The target is an HK97 gp10 family phage protein.

Target sequence: MKEPTGKNEFQAVAKAGFGNFVKAVVDIKQGIMAVGGELHADEEALLVEREGSSRENTWGVNLYTEKSGDEFIEFDSMVNIKPAFGNRSRGIESPAIREQIKAIVRRLVKP

Starting nanobody, numbered sequentially like the target: QVQLQESGGGLVQPGGSLRLSCAASGTGPRLPSMGWYRQAPGKERELVASIIGRNKIIYAESVEGRFTISRDNVKNTLYLQMNSLKPEDTAMYYCRDIILGSWGQGTQVTVSS

In silico complex, binder last:
Amino acid sequence: MKEPTGKNEFQAVAKAGFGNFVKAVVDIKQGIMAVGGELHADEEALLVEREGSSRENTWGVNLYTEKSGDEFIEFDSMVNIKPAFGNRSRGIESPAIREQIKAIVRRLVKP
Amino acid sequence: QVQLQESGGGLVQPGGSLRLSCAASGTGPRLPSMGWYRQAPGKERELVASIIGRNKIIYAESVEGRFTISRDNVKNTLYLQMNSLKPEDTAMYYCRDIILGSWGQGTQVTVSS
């Protein structure tokens, strides 16, 4: 996803899937994301294989489509466990990376 | 890079049928979630039908029972069978890779008496 997309579209995908959220993987270098897959791993694989992303730049999040502000993004995924790149948990340990993700998501998700 | 190519649009009388195709080209894994969207003149683009993951199918209420979305995973092709077409179905129809957000160029469907 490279272009801003309406929030209602994510809400429709969430309703079909997990109900109130969608899974997303953000590439912080290219400023793009993959959204609405069944697994963060599948979304990351699509970014790597079809968009040229590197795993050091890809981060998994959950987007709670009915929420706003700081509650919209949950920084939680198994794909974030990558000790070789300085992250040892499901969370996103770097505040700088979290802020980059917030900026990209705000640009790509229209209210 | 994924490229999406739609085909099968055209002019049809009310009550007629069309089958739209969307070929997904490029290297890499099969696209797990795809959909058909449409845009009538002066209106916003809207979801018509989608396949999310392996088997979850969504239809817009206005097309349910008349349109059928399907996918050929070997050919990496998405289809939309449109039956009982109405003038209100007149629009540019777009194929979309929902996960990556890529769009095709669109195929025009015109339903007129």

All structures and outcomes here are unverified predictions from a structural model, not measurements.

Q: If the nanobody carried threonine 27 to glutamine, isoleucine 99 to tyrosine and leucine 100 to glutamate, would it lose grip on the target?

A: Yes, its predicted grip loosens sharply, so the starting nanobody remains the working design. Thr27 only grazes target Arg50, but in CDR3, Ile99 lies against target Ala34 through Gly37 and Leu46, and Leu100 against Arg50. The variant has no reliable placement. Added bulk and charge may disrupt this patch, though no mutation can be singled out.

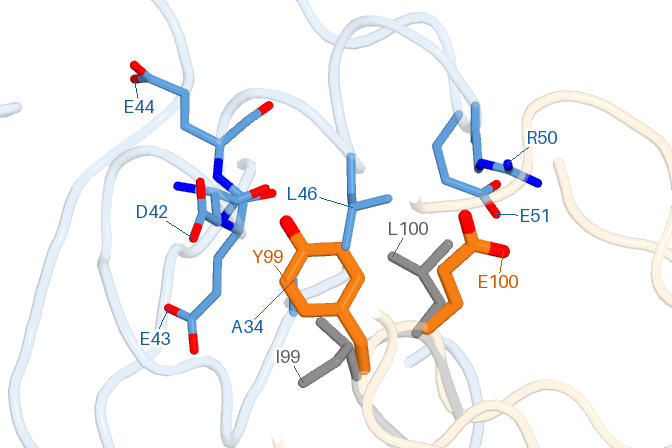
Tyr99 and Glu100 overlaid on the earlier pose near target Ala34, Leu46 and Arg50, with old side chains gray, new ones orange and target residues blue. In every panel, a dashed line is a polar contact in that particular model; the description keeps to bonds found in a majority of the models.

Q: Would glycine 101 to serine be considered affinity-maturing?

A: No, it erodes predicted affinity. Gly101 just brushes target Met1, and the variant finds no dependable pose. CDR3 may need glycine's flexibility or small size here.

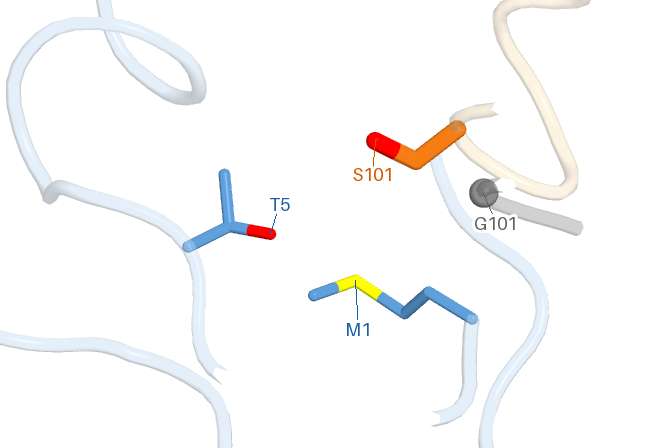
Glycine 101 to serine, with target Met1 and Thr5.

Q: Are leucine 31 to valine, isoleucine 98 to valine and isoleucine 99 to phenylalanine together expected to increase affinity?

A: No, a large decrease is expected, with no trustworthy pose. Leu31 in CDR1 rests on target Arg50, and Ile98 on target Val13. Shortening both while enlarging Ile99 may spoil the fit, but their effects cannot be separated.

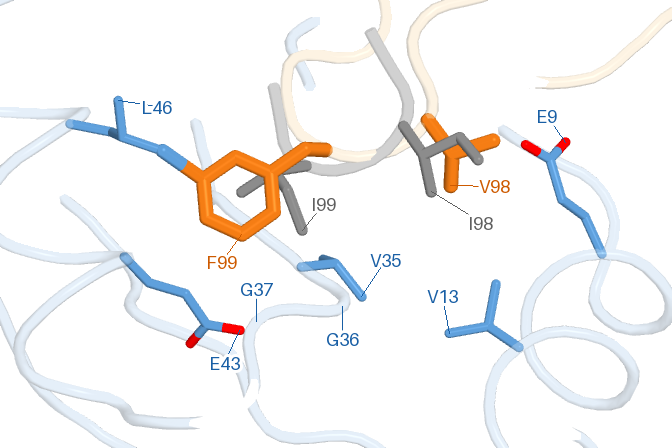
Phe99 and Val98, with target Val13, Val35 and Leu46.

Q: Would leucine 100 to isoleucine cost the nanobody grip?

A: Yes, the modelled grip loosens and the placement becomes uncertain. Leu100 touches target Arg50 and makes a backbone hydrogen bond with target Met1. Isoleucine is equally large and greasy but branches nearer the backbone, suggesting that shape matters.

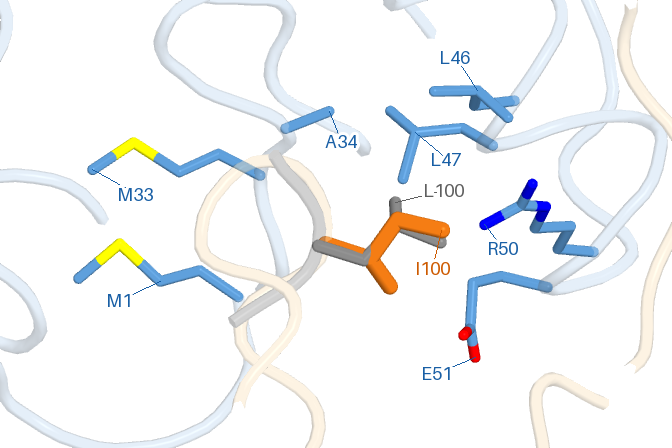
Leucine 100 to isoleucine, with target Met1, Leu47 and Arg50.

Q: Would threonine 27 to glutamine, proline 29 to aspartate and isoleucine 52 to tyrosine mature affinity?

A: No, predicted affinity stays about flat, and the mutations are not kept. In CDR2, Tyr52 settles against target Val13 and Ala16, and binder Asp97 gains a salt bridge to target Arg50. However, Asp29 gives up proline's hold on target Leu46, Glu49 and Arg50, while Gln27 remains marginal. Gains and losses may cancel.

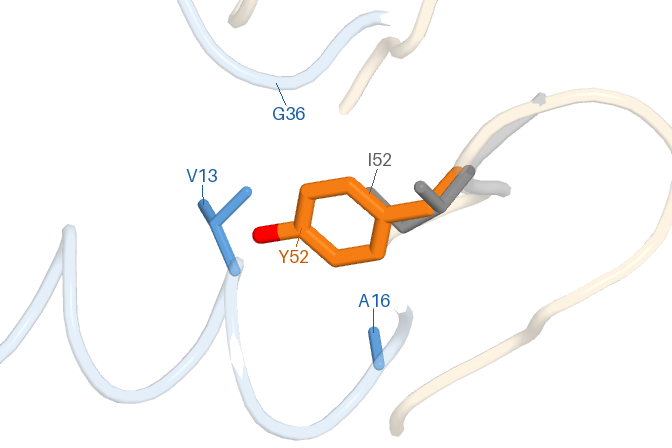
Isoleucine 52 to tyrosine, with target Val13 and Ala16.

Q: Is leucine 31 to tyrosine expected to raise affinity?

A: No, a decrease is expected. Leucine lies against target Arg50, whereas the tyrosine variant cannot be placed reliably. The ring may be too bulky for this part of CDR1.

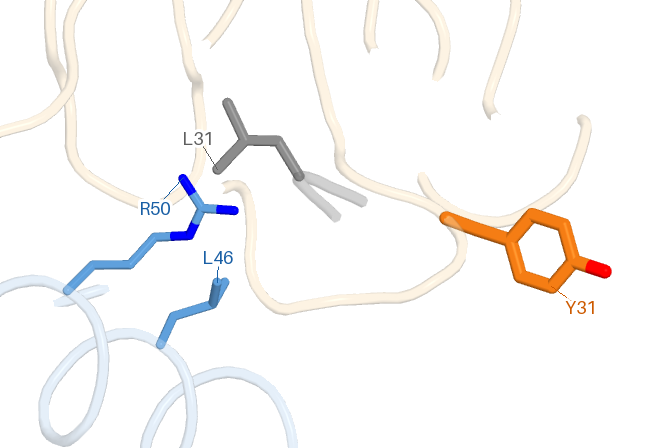
Leucine 31 to tyrosine, overlaid on the earlier pose near target Leu46 and Arg50.

Q: If the glycine 101 to valine variant were made, would it lose grip?

A: Yes, its computed grip loosens, again without a dependable pose. Both polar and nonpolar replacements fare worse, which points to a need for glycine itself beside target Met1.

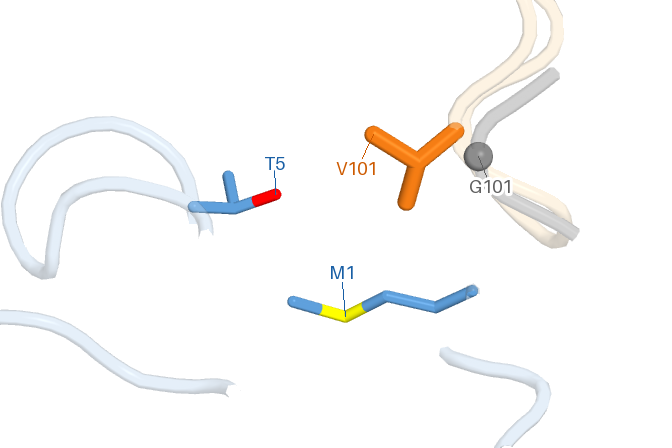
Glycine 101 to valine, with target Met1 and Thr5.

Q: Would proline 32 to tyrosine count as affinity-maturing?

A: No, modelled affinity is about level, so proline stays. Tyr32 trades contact with target Leu46 for Gly37 and Asp42, hydrogen bonding to Asp42 and the Glu38 backbone. Binder Leu31 meanwhile slips off target Arg50. The new bonds may only repay the lost packing and displaced water.

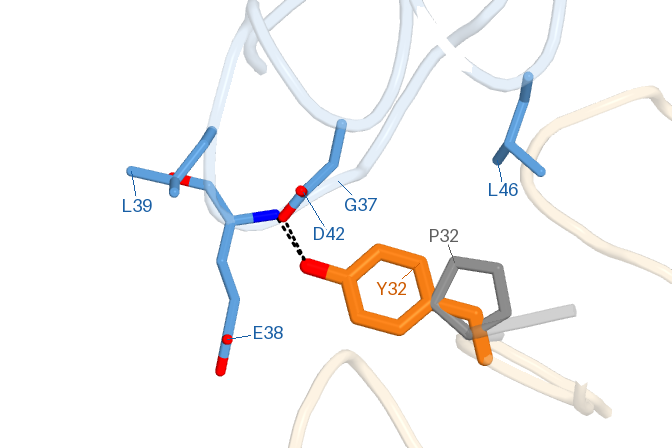
Proline 32 to tyrosine, with target Gly37, Glu38, Asp42 and Leu46.

Q: Is glycine 28 to asparagine expected to increase affinity?

A: No, little change is expected, and glycine is retained. Asn28 preserves the backbone hydrogen bond to target Arg50. That arginine gains bonds with binder Arg30 and Asp97 but loses contact with binder Leu31, apparently an even exchange.

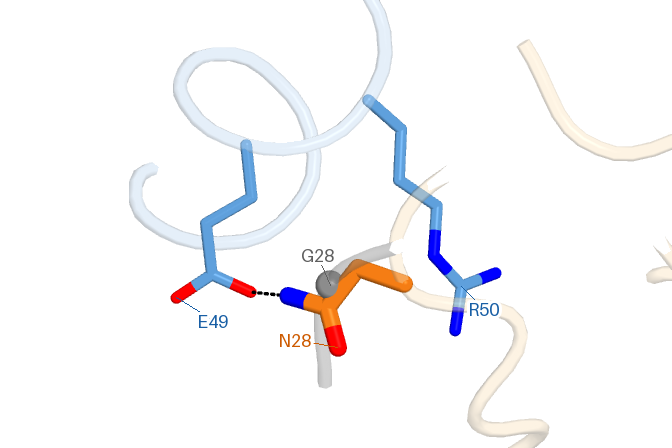
Glycine 28 to asparagine, with target Glu49 and Arg50.

Q: Would proline 29 to phenylalanine, arginine 96 to glycine and leucine 100 to tyrosine loosen the grip?

A: Yes, greatly, according to the prediction, and no credible pose emerges. Glycine cannot make Arg96's salt bridge to target Glu9, and aromatic rings replace two residues that sit against the target helix around Arg50. Any of these could contribute.

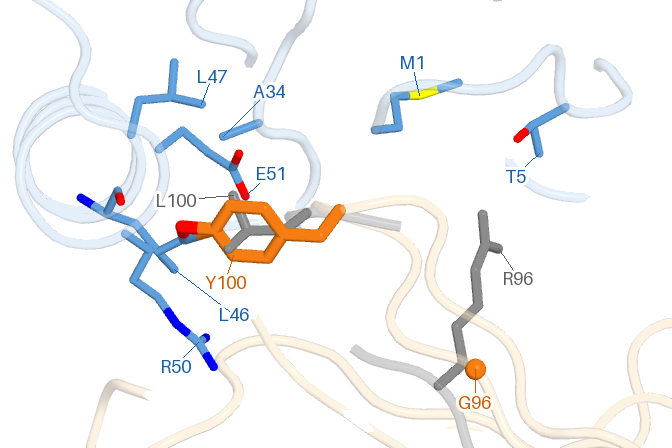
Tyr100 and Gly96, with target Met1, Thr5, Leu47 and Arg50.

Q: Would arginine 30 to serine, leucine 31 to isoleucine and glycine 53 to aspartate mature affinity?

A: Yes, predicted affinity improves, and this becomes the working design. The mutated residues hardly explain why: Ser30 and Ile31 only skim target Arg50, and Asp53 puts a negative charge near target Glu38. Elsewhere, binder Pro29 gains contact with target Ala45, and binder Ile52 with target Val13 and Ala16, while binder Pro32 and Ile58 lose packing. The loops may seat better, but no single mutation earns the credit.

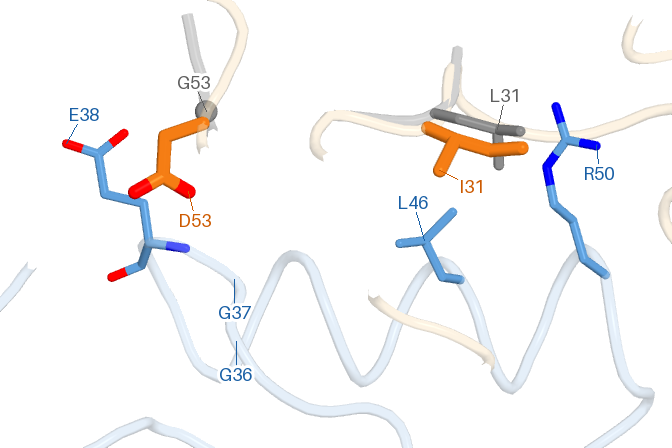
Asp53 and Ile31, with target Glu38, Leu46 and Arg50.

Q: Is leucine 100 to phenylalanine expected to increase affinity?

A: No, a large decrease is expected. In the working design, Leu100 nestles among target Ala34, Leu46, Leu47, Arg50 and Glu51. Phenylalanine adds a backbone bond to target Lys2 but loses Arg50, while binder Pro29 leaves target Ala45 and binder Ile99 loses packing against target Val35. The ring probably nudges its neighbours out of position.

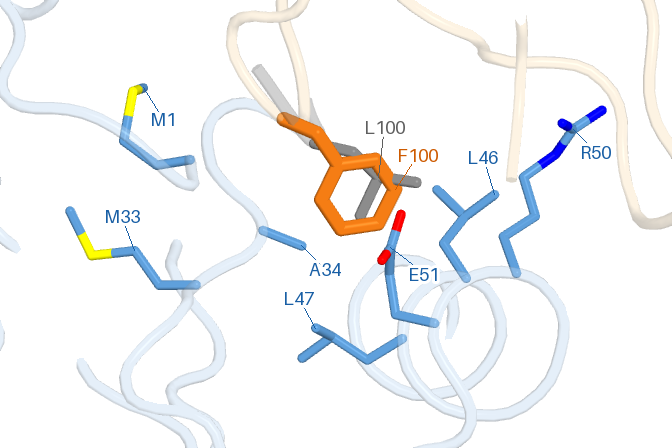
Leucine 100 to phenylalanine, with target Ala34, Leu46, Leu47 and Arg50.

Q: Would the glycine 28 to threonine variant lose grip?

A: Yes, its predicted grip weakens. The backbone hydrogen bond to target Arg50 disappears, leaving only glancing contact there and at Glu49. Since asparagine keeps that bond, this position may need a backbone shape that glycine and asparagine adopt more easily than branched threonine.

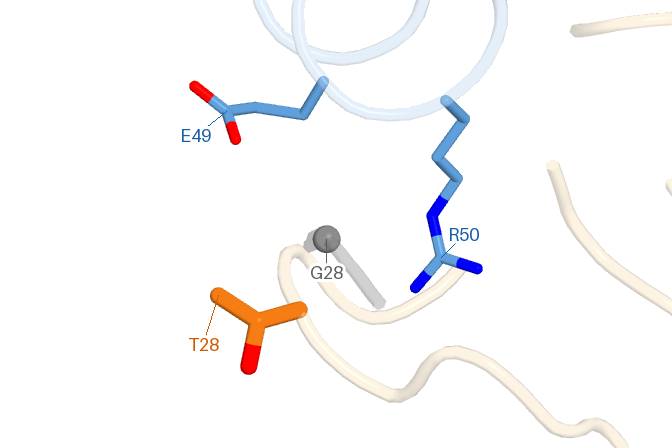
Glycine 28 to threonine, with target Glu49 and Arg50.

Q: Would proline 29 to glutamine, isoleucine 99 to valine and leucine 100 to tyrosine be affinity-maturing?

A: No, they severely erode predicted affinity and leave the pose unresolved. All three original residues touch target Leu46. Phenylalanine's result makes Tyr100 a suspect, but this variant does not isolate it.

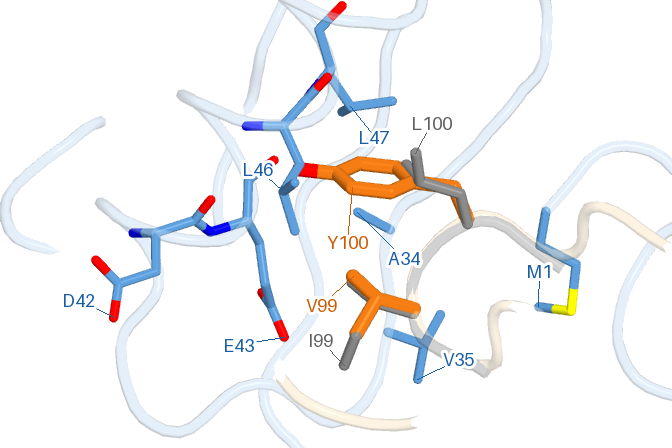
Tyr100 and Val99, overlaid on the earlier pose near target Ala34, Val35, Leu46 and Leu47.

Q: Are proline 32 to alanine, isoleucine 98 to threonine and glycine 101 to arginine expected to raise affinity?

A: No, a steep decrease is expected, with no reliable placement. The original residues touch the target only lightly, so contacts explain little. They may instead shape the loops, consistent with the other replacements of Gly101.

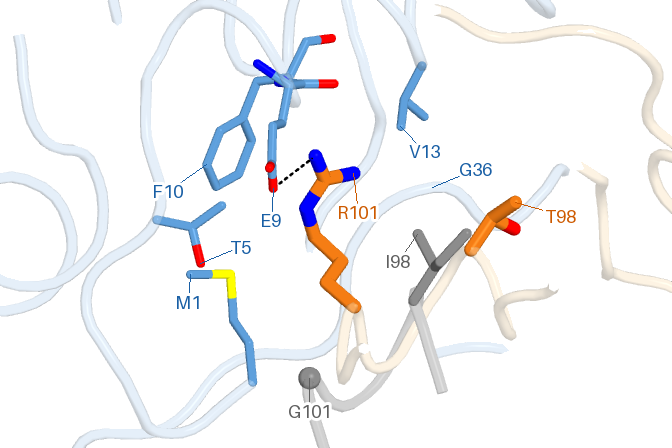
Arg101 and Thr98, with target Met1, Thr5 and Val13.

Q: If aspartate 53 to histidine were made, would the nanobody lose grip?

A: No, its predicted grip tightens greatly, and this becomes the working design. The like-charge pairing with target Glu38 is gone. His53 lies against target Gly17, Phe18, Gly37 and Glu38 and hydrogen bonds to the Gly37 backbone, while binder Ser33 gains a bond to the target Gly36 backbone. A compact polar ring seems to suit this exposed backbone, outweighing a few contacts lost elsewhere.

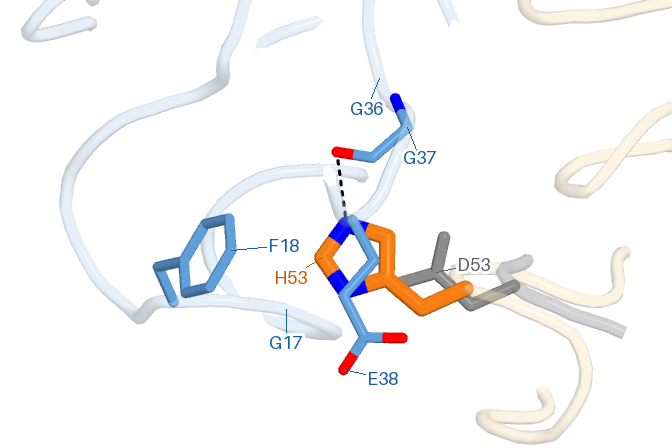
Aspartate 53 to histidine, with target Gly17, Phe18, Gly37 and Glu38.

Q: Would isoleucine 58 to valine be considered affinity-maturing?

A: Yes, it improves computed affinity and joins the working design. Ile58 in CDR2 presses against target Ala16, which the shorter valine scarcely reaches. The contacts do not explain the gain, though relief of crowding is possible.

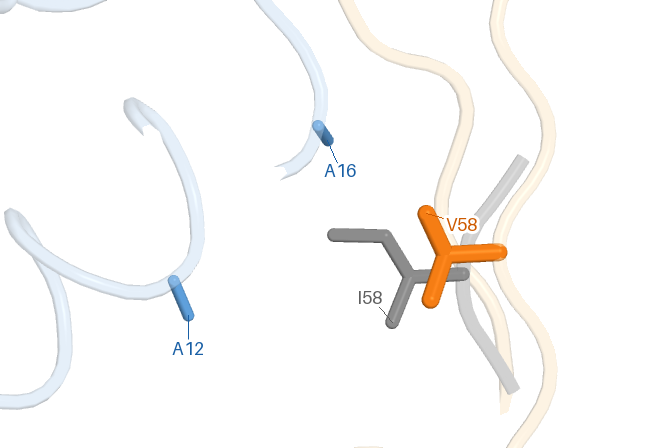
Isoleucine 58 to valine, with target Ala12 and Ala16.

Q: Is histidine 53 to tyrosine expected to increase affinity?

A: No, a large decrease is expected. Tyrosine covers the same target residues plus Gly36, but the hydrogen bond to target Gly37 vanishes, as does binder Ser33's bond to Gly36. Binder Ile31 also loses contact with target Arg50. A larger ring apparently cannot substitute for well-placed hydrogen bonds.

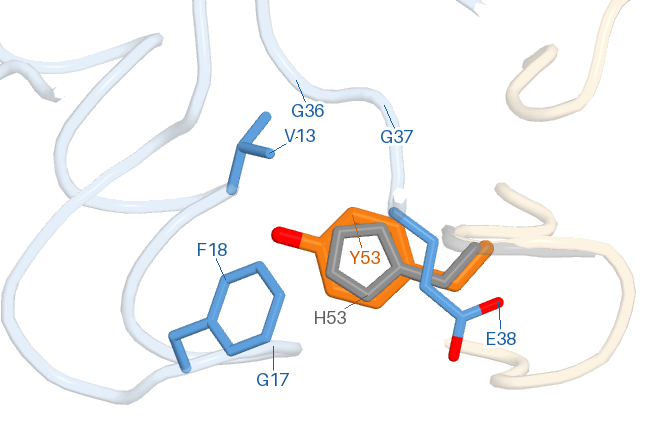
Histidine 53 to tyrosine, with target Phe18, Gly36, Gly37 and Glu38.

Q: Would leucine 100 to asparagine loosen the grip?

A: Yes, the modelled grip loosens drastically. The backbone bond to target Met1 survives, but packing against target Ala34, Leu47, Arg50 and Glu51 is lost. A polar amide seems poorly suited to this largely nonpolar niche.

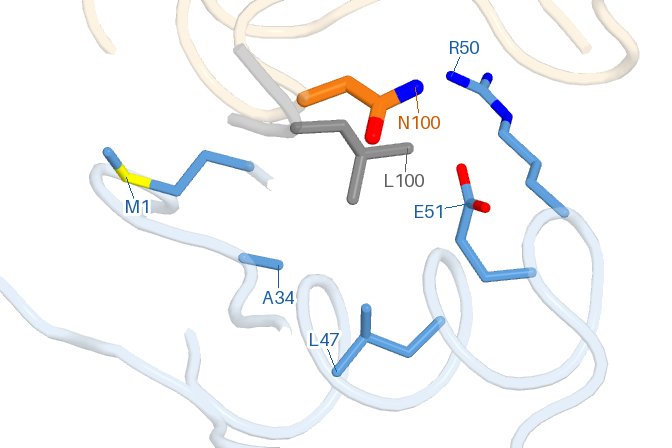
Leucine 100 to asparagine, with target Met1, Ala34, Leu47 and Arg50.

The best design overall carries Ser30, Ile31, His53 and Val58. It is predicted to bind far better than the starting nanobody, with a confidently modelled interface.

Final sequence: QVQLQESGGGLVQPGGSLRLSCAASGTGPSIPSMGWYRQAPGKERELVASIIHRNKIVYAESVEGRFTISRDNVKNTLYLQMNSLKPEDTAMYYCRDIILGSWGQGTQVTVSS

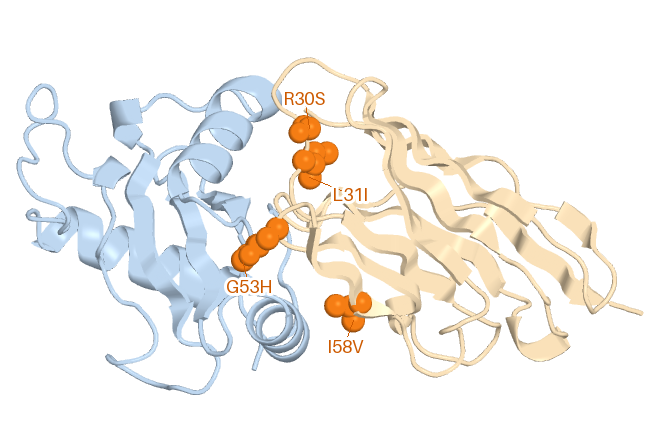
The final complex, with the target pale blue, the nanobody pale orange and side chains differing from the start as orange spheres.

Q: What does this target want from a binder?

A: The predictions favor leucine at binder position 100, fitted among target Ala34, Leu47, Arg50 and Glu51. Isoleucine, phenylalanine and asparagine all fare worse. They favor histidine at 53, bonding to the target Gly37 backbone, over aspartate or tyrosine, along with valine at 58 and glycine at 101.

The modelled interface also rests on binder Ile99, which covers target Ala34, Gly36 and Leu46 and bonds to the Val35 backbone, and on binder Arg96, paired with target Glu9. Neither is tested alone. Binder Ile52 covers target Val13 and Ala16, while binder Gln1, Gly28 and Pro29 hold target Arg50 through backbone bonds. In CDR1, the predictions discourage threonine at 28 and tyrosine at 31. Overall, they favor closely fitting side chains that preserve backbone hydrogen bonds over added bulk.